Student: The target is a Sel1 repeat family protein from Brevibacillus fluminis.

Its sequence is: MYREGWGVKRDYAKAIELFEQSGDDHALSNLGYMYQTGQGVKQDSEKAYFYYIQAAEKGDNNAQYNIAMVFLSGQGMERNLDLAEHYLKAATAQGNEEAAVILTELRKYTCQPSYLSMLRVRAQITPAQRVLLQAFRDL

The starting minibinder is: HHLSLPAILARVVFLRNYVRKRRGKLSRAELEEIVAALQELLRQAEAETDPRKAAEKADVIRQTKAAIAEVRRLMQ

The predicted pose of the binder on its target:
């Protein structure tokens, strides 16, 4: 497999061509991952988000989760909590447990914004609560 | 088959950020392509008929029209 088994740049370029030609949700999600991490291509968060949005539209669970985190945090794209909730809900419907617990925490915040202040003073928080705090560290 | 309203909005948000990050650096041809893409997204949002989505539809249409207007101002 060009992406998984090979570390040379030429092999990544071929994998990108194949993923773009297929256009399916998994291939687009892999393109998003490659650009997000700089694996075989120059890292480019904007291209990563472009491919993640398309993969998420086609139902890819990982892309739905990843683009939800982007809309939640506002890192590199304008924060949009309605889109974050939508994509977390879609990933949850496909069995993504991480998305499910984060969605629960997001809804607590949108229901009562003081929830964030309460989390900041707790001695112990869950991993999902830590994700919410990290995403909202600029608030 | 058709893009959902959230999928349309995600693309609108992406394109708006794309243009804003490149203010003054995009050619007229590139801006025209972006307007054309936004106009197609607007057409798809306007095609939504589910009355349960009326408020969401209106919001997506409003934001798409605003993005189109923003890009067109850069073409003047």
């Amino acid at each position: 497999m060009y992406r998984e088994g090979w570390g040379v740049k030429r092999d990544y370029a071929k994998a990108i061509e194949l993923f773009e030609q297929s256009g399916d949700d998994h291939a687009l999600s892999n393109l998003g991952y490659m650009y997000q991490t700089g694996q075989g291509v120059k890292q480019d968060s904007e291209k990563a988000y472009f491919y993640y949005i398309q993969a998420a539209e086609k139902g890819d669970n990982n892309a739905q989760y990843n683009i939800a985190m982007v809309f939640l945090s506002g890192q590199g794209m304008e924060r949009n909590l309605d889109l974050a909730e939508h994509y977390l809900k879609a990933a949850t419907a496909q069995g993504n447990e991480e998305a499910a617990v984060i969605l629960t925490e997001l809804r607590k915040y949108t229901c009562q914004p003081s929830y964030l202040s309460m989390l900041r003073v707790r001695a112990q928080i869950t991993p999902a609560q830590r994700v919410l705090l990290q995403a909202f560290r600029d608030l | 088959h058709h893009l959902s309203l959230p999928a349309i909005l995600a693309r609108v948000v992406f394109l708006r950020n794309y243009v804003r990050k490149r203010r003054g650096k995009l050619s007229r041809a590139e801006l025209e392509e972006i307007v054309a893409a936004l106009q197609e997204l607007l057409r798809q949002a306007e095609a939504e008929t589910d009355p349960r989505k009326a408020a969401e539809k209106a919001d997506v249409i409003r934001q798409t029209k605003a993005a189109i207007a923003e890009v067109r101002r850069l073409m003047q």

Tutor: All the structures and binding effects we discuss are computed predictions, not measurements.

Student: The first variant changes the binder's leucine 9 and valine 13 to alanine. Leu9 rests on target Leu83, and Val13 on target Phe71 and Met77. Gain, loss or no change?

Tutor: A large predicted loss, with no reliable placement on the target. Shortening both side chains together probably leaves too little of this hydrophobic patch covered. The starting design remains the reference, our best so far.

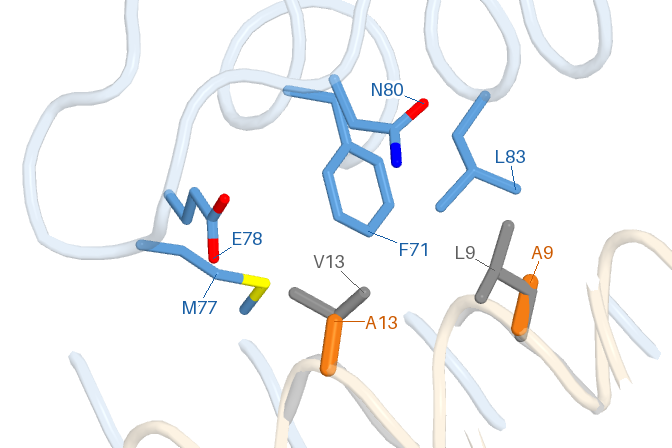
Leucine 9 and valine 13 to alanine, overlaid on the earlier pose near target Phe71, Met77 and Leu83, with old side chains gray, new ones orange and target residues blue. Only one of the repeated predictions is pictured each time, with dashes for its possible hydrogen bonds; a bond that most other predictions lack is treated as absent in the text.

Student: Next come leucine 9 to glutamate, valine 13 to serine and phenylalanine 14 to tryptophan. Phe14 lies against target Glu46, Tyr49, Phe50 and Ile53. Is binding diminished?

Tutor: Yes, greatly, in the prediction. No trustworthy pose emerges, so contacts cannot tell us which replacement is responsible.

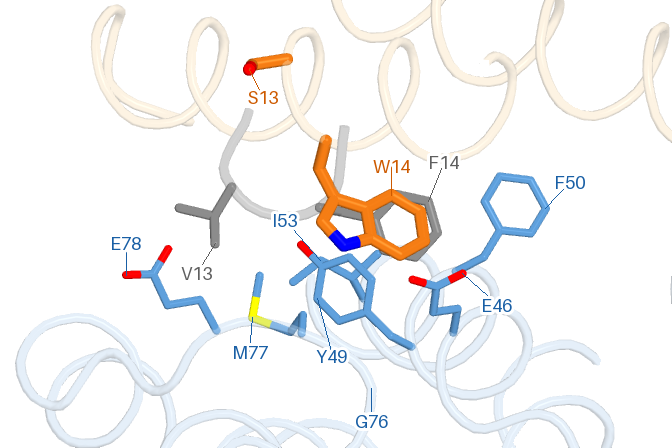
Phenylalanine 14 to tryptophan and valine 13 to serine, near target Tyr49, Phe50 and Met77.

Student: Would binding be better or worse after arginine 16 to methionine and asparagine 17 to aspartate? Arg16 forms a salt bridge with target Glu78, and Asn17 touches target Met77.

Tutor: Worse, by prediction. Met16 makes no lasting contact, and Asp17, still against Met77, sits near target Glu46. Lost attraction and added repulsion may both contribute.

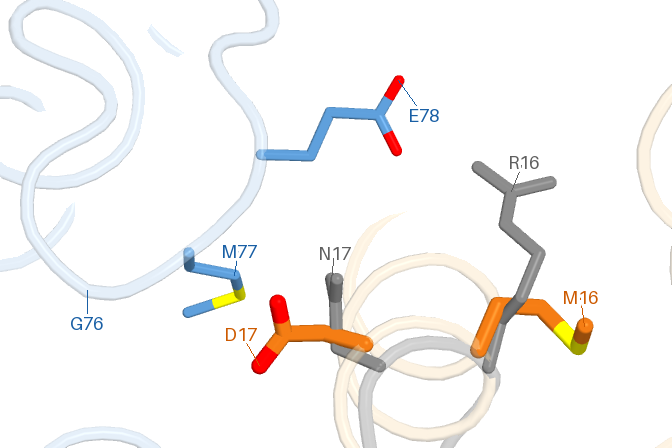
Arginine 16 to methionine and asparagine 17 to aspartate, near target Met77 and Glu78.

Student: Do phenylalanine 14 to leucine and lysine 21 to tyrosine bring stronger binding than the reference? Lys21 hydrogen-bonds to the backbone of target Gly76.

Tutor: No, modelled binding weakens. Leu14 keeps the hydrophobic contacts but trades target Glu46 for Met77, while Tyr21 only grazes Glu46. The salt bridges of binder Arg16 and Arg22 also disappear, so lost polar contacts may be the cause.

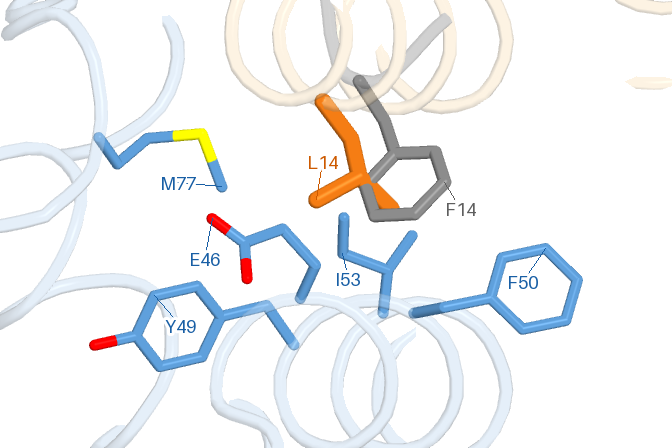
Phenylalanine 14 to leucine, among target Tyr49, Phe50, Ile53 and Met77.

Student: Take leucine 9 to phenylalanine, asparagine 17 to glutamine and arginine 22 to lysine. Arg22 pairs with target Glu46. Gain, loss or no change?

Tutor: A large computed loss. Each replacement keeps its chemical class, so size or shape may matter, but there is no dependable pose to inspect.

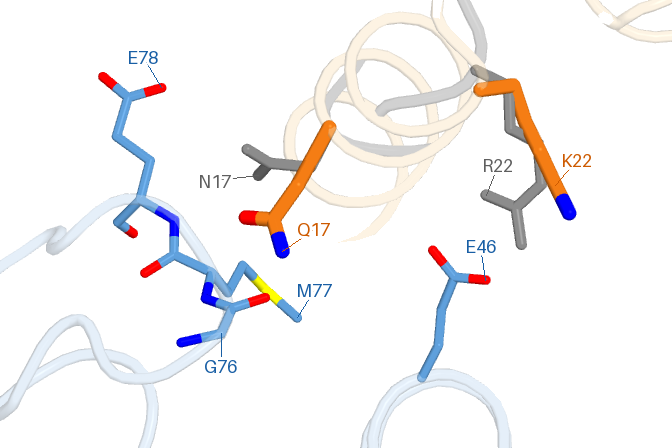
Asparagine 17 to glutamine and arginine 22 to lysine, overlaid on the earlier pose near target Glu46 and Met77.

Student: Is binding diminished with leucine 9 to glutamate, phenylalanine 14 to tryptophan and tyrosine 18 to arginine? Tyr18 leans on target Glu46.

Tutor: No, it is predicted to be enhanced, and this becomes the reference. Glu9 still touches target Leu83 and hydrogen-bonds to Asn80. Trp14 keeps phenylalanine's neighbours, reaches target Met77 and hydrogen-bonds to the Glu46 backbone. Arg18 forms a salt bridge with Glu46, though Arg16 loses its own with Glu78. A larger ring with a hydrogen-bond donor and a positive charge both plausibly suit this site, but no replacement is isolated.

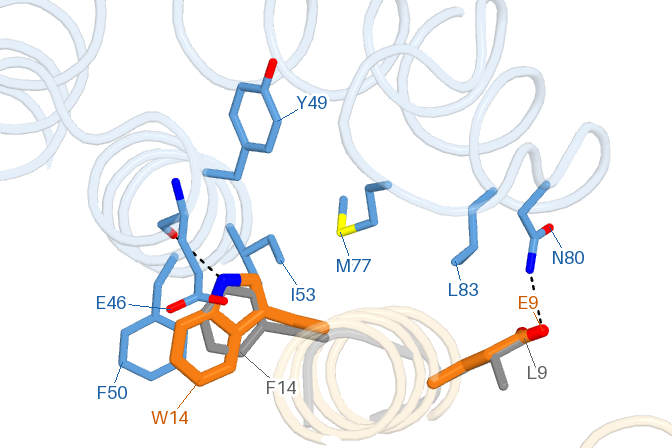
Phenylalanine 14 to tryptophan and leucine 9 to glutamate, with target Glu46, Phe50, Asn80 and Leu83.

Student: Better or worse after valine 13 to serine and arginine 22 to histidine? Val13 covers target Phe71 and Met77, and Arg22 still pairs with Glu46.

Tutor: Better, by prediction, and both are carried forward. Ser13 retains Phe71, and His22 hydrogen-bonds to Glu46. With Arg18 already there, that glutamate may not need a second arginine. This reference contains all three replacements of the second variant, so their effect apparently depends on positions 18 and 22.

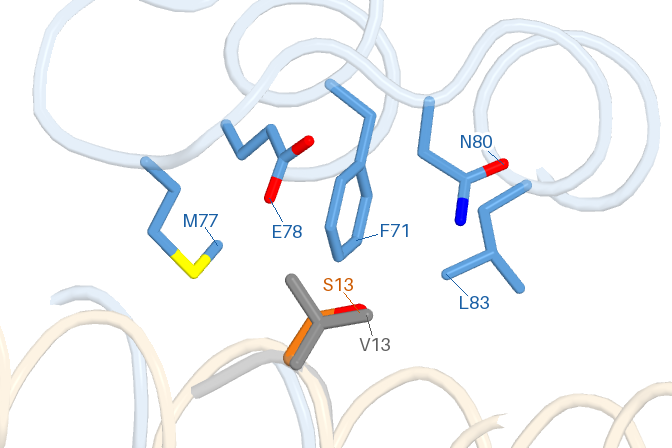
Valine 13 to serine, beside target Phe71 and Met77.

Student: Do proline 6 to aspartate and glutamate 9 to alanine strengthen binding? Pro6 sits against target His86, and Glu9 against Asn80 and Leu83.

Tutor: No, predicted binding weakens sharply, with no convincing pose. Alanine cannot make glutamate's hydrogen bond, and aspartate may pack less well than the proline ring.

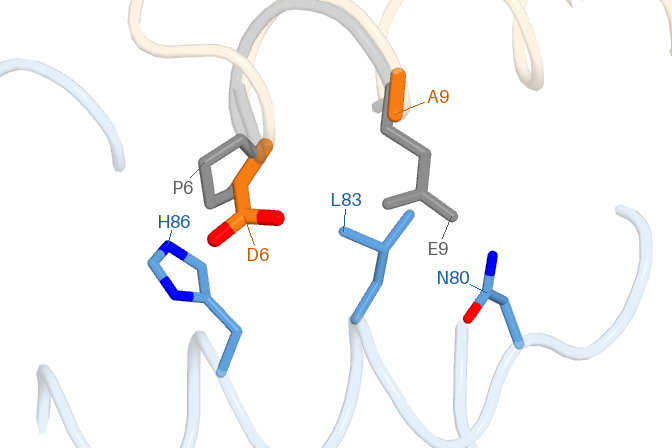
Proline 6 to aspartate and glutamate 9 to alanine, near target Asn80, Leu83 and His86.

Student: Gain, loss or no change from serine 13 to alanine and arginine 18 to glutamine? The old residues contact target Phe71 and Glu46, respectively.

Tutor: A large predicted loss, and the binder shifts. Ala13 stays on Phe71, but Gln18 meets target Tyr12, and binder Arg11 and Trp14 meet target Phe19. Trp14 no longer rests on Glu46, which binder Lys21 now touches. The Arg18 salt bridge probably helps hold the helix in position.

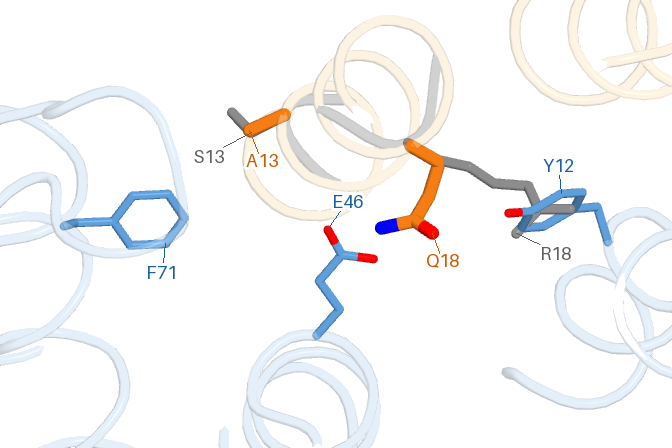
Arginine 18 to glutamine and serine 13 to alanine, with the old binder overlaid on the new pose near target Tyr12, Glu46 and Phe71.

Student: Is binding diminished by alanine 10 to threonine and alanine 67 to leucine? Ala10 nestles among target Ile53, Phe71 and Tyr87, while Ala67, on the third helix, has no regular target contact.

Tutor: No, computed binding is enhanced, giving a new reference. Thr10 keeps that packing and adds a hydrogen bond to Tyr87. Leu67 stays out of the interface, so threonine is the likelier cause, although an indirect effect of leucine is possible.

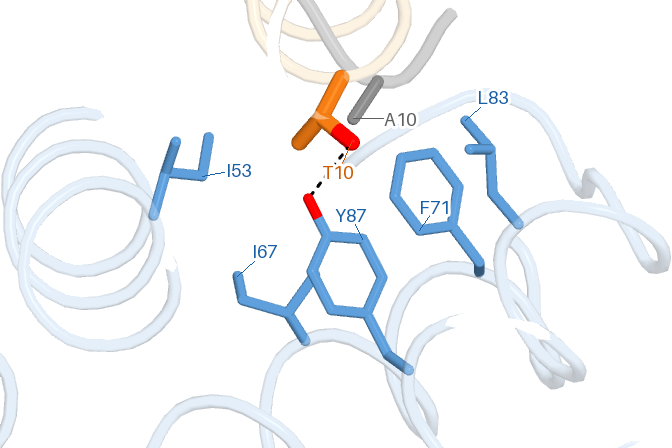
Alanine 10 to threonine, among target Ile53, Phe71 and Tyr87.

Student: Better or worse after arginine 20 to glutamine and histidine 22 to glycine? Arg20 now forms a salt bridge with target Glu78, and His22 bonds to Glu46.

Tutor: Far worse, in the prediction. Neither new residue holds on to the target. Losing both links probably matters, and glycine may also loosen the helix.

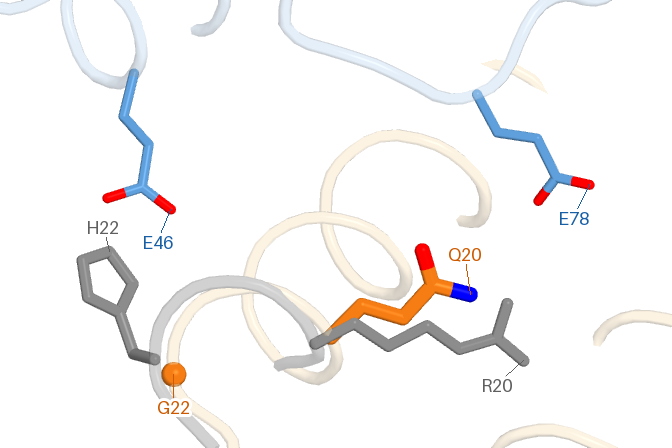
Arginine 20 to glutamine and histidine 22 to glycine, near target Glu46 and Glu78.

Student: Do threonine 10 to valine and arginine 18 to tyrosine bring stronger binding? Thr10 bonds to target Tyr87, and Arg18 pairs with Glu46.

Tutor: No, modelled binding weakens greatly, and the placement becomes uncertain. Valine has threonine's shape without its hydroxyl, and tyrosine lacks arginine's charge, so both polar links are presumably gone.

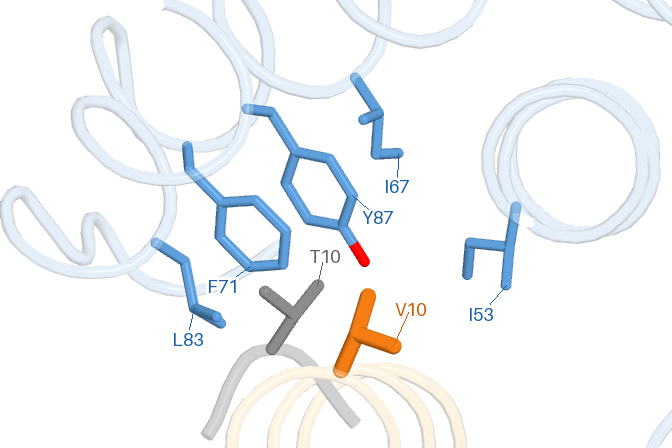
Threonine 10 to valine, among target Ile53, Phe71 and Tyr87.

Student: Gain, loss or no change from serine 13 to histidine and arginine 20 to alanine, at the contacts with target Phe71 and Glu78?

Tutor: An expected loss. His13 touches Phe71 and hydrogen-bonds to target Asn80, but binder Glu9 loses its bond there, and Ala20 lets go of Glu78. Seemingly one hydrogen bond is exchanged for another while a salt bridge is lost.

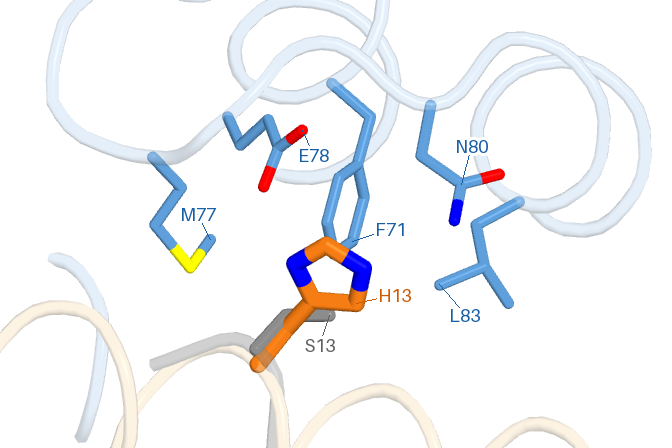
Serine 13 to histidine, beside target Phe71 and Asn80.

Student: Is binding diminished by arginine 16 to tyrosine and arginine 20 to lysine? Arg16 only brushes target Glu78, while Arg20 pairs with it.

Tutor: Yes, severely, by prediction. Both new residues merely graze Glu78. Binder Asn17 moves its hydrogen bond from the target backbone at Gly76 to Glu78, Arg18 loses its salt bridge with Glu46, and binder Leu3 leaves target Glu57. Lysine keeps the charge, so arginine's reach and broad tip may matter here.

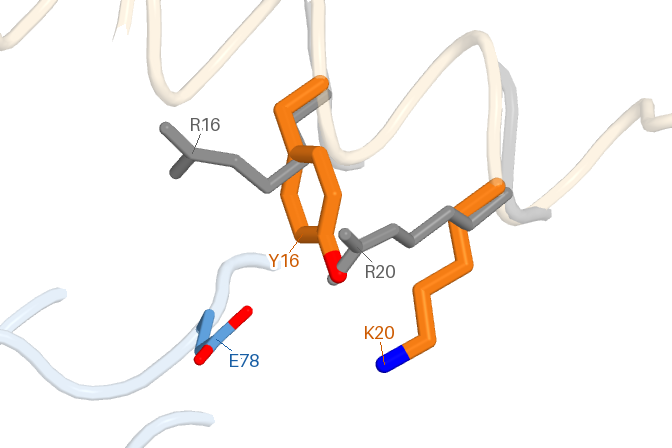
Arginine 16 to tyrosine and arginine 20 to lysine, near target Glu78.

Student: Better or worse after leucine 3 to alanine, arginine 11 to alanine and arginine 18 to isoleucine? Leu3, in a loop, rests on target Glu57, and the arginines form salt bridges with Glu57 and Glu46, respectively.

Tutor: Far worse, as computed, with no credible pose. Removing the positive partners of two glutamates is a likely cause.

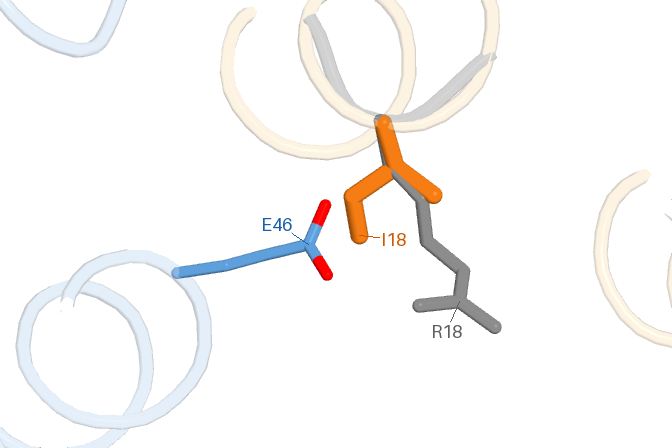
Arginine 18 to isoleucine, overlaid on the earlier pose near target Glu46.

Student: Do leucine 3 to histidine and alanine 7 to arginine strengthen binding? Both old residues touch target Glu57.

Tutor: No, predicted binding weakens. Arg7 stays against Glu57 and gains a salt bridge, while His3 loses contact. That glutamate already has binder Arg11, so a second partner may not make up for the lost leucine.

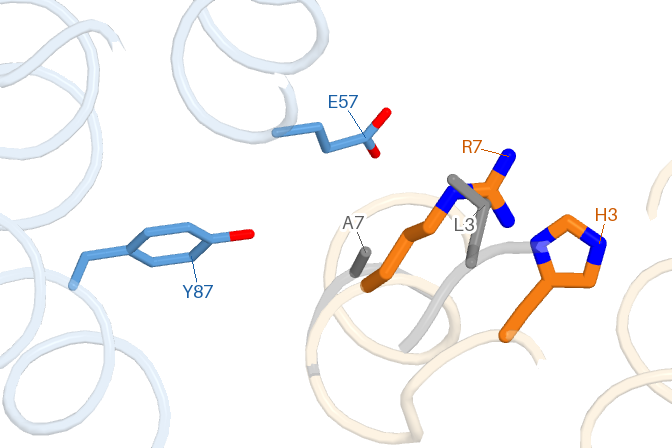
Alanine 7 to arginine and leucine 3 to histidine, near target Glu57 and Tyr87.

Student: Gain, loss or no change from leucine 3 to histidine, arginine 18 to leucine and arginine 20 to glycine? They contact target Glu57, Glu46 and Glu78, respectively.

Tutor: A large modelled loss, without a reliable pose. Neither leucine nor glycine can replace an arginine's salt bridge, which probably contributes.

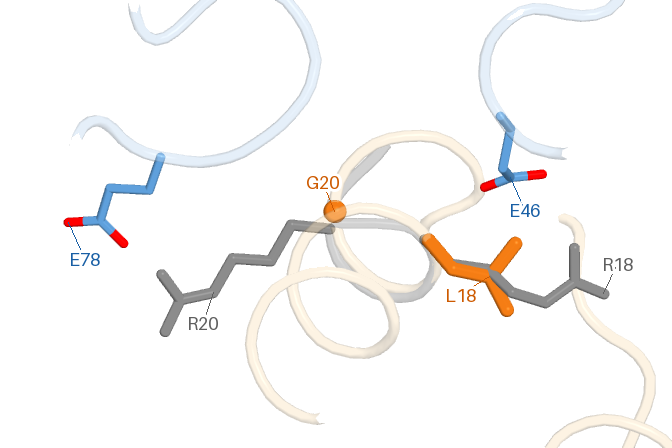
Arginine 18 to leucine and arginine 20 to glycine, overlaid on the earlier pose near target Glu46 and Glu78.

Student: Is binding diminished by arginine 11 to lysine and arginine 16 to glutamate? Arg11 pairs with target Glu57, and Arg16 skims Glu78.

Tutor: Yes, predicted binding falls steeply, and no clear placement emerges. Glu16 may repel Glu78, and lysine may pair less well with Glu57, but the effects cannot be separated.

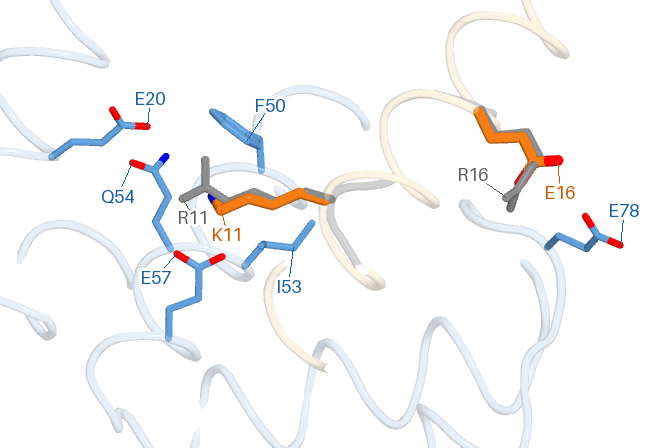
Arginine 11 to lysine and arginine 16 to glutamate, near target Glu57 and Glu78.

Student: Which design is best overall?

Tutor: The reference carrying Glu9, Thr10, Ser13, Trp14, Arg18, His22 and Leu67. It is predicted to bind far better than the start, with a confidently modelled interface.

Its sequence is: HHLSLPAIETRVSWLRNRVRKHRGKLSRAELEEIVAALQELLRQAEAETDPRKAAEKADVIRQTKALIAEVRRLMQ

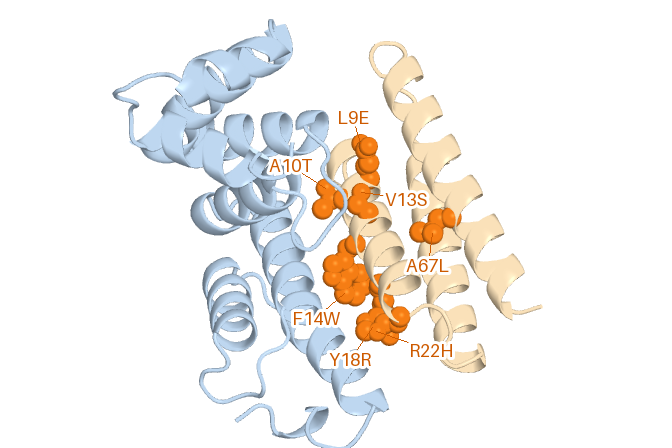
The final complex, with the target pale blue, the binder pale orange and the side chains that differ from the start as orange spheres.

Student: What does this target want from a binder?

Tutor: The predictions favor one helix covering a hydrophobic patch and pairing with the glutamates around it. At the centre, they favor a large aromatic, Trp14, against target Tyr49, Phe50, Ile53 and Met77, and small hydroxyl residues at 10 and 13 on target Phe71, with Thr10 bonding to Tyr87. Alongside, binder Leu3 and Pro6 supply packing, while Glu9, Asn17 and His22 supply hydrogen bonds. Arginines at 11, 18 and 20 meet target Glu57, Glu46 and Glu78.

Because replacements come in groups, individual roles remain inferences. Still, the predictions argue against removing those arginines, using lysine at 11 or 20, shrinking position 9 to alanine, or placing negative charge at 16 or 17.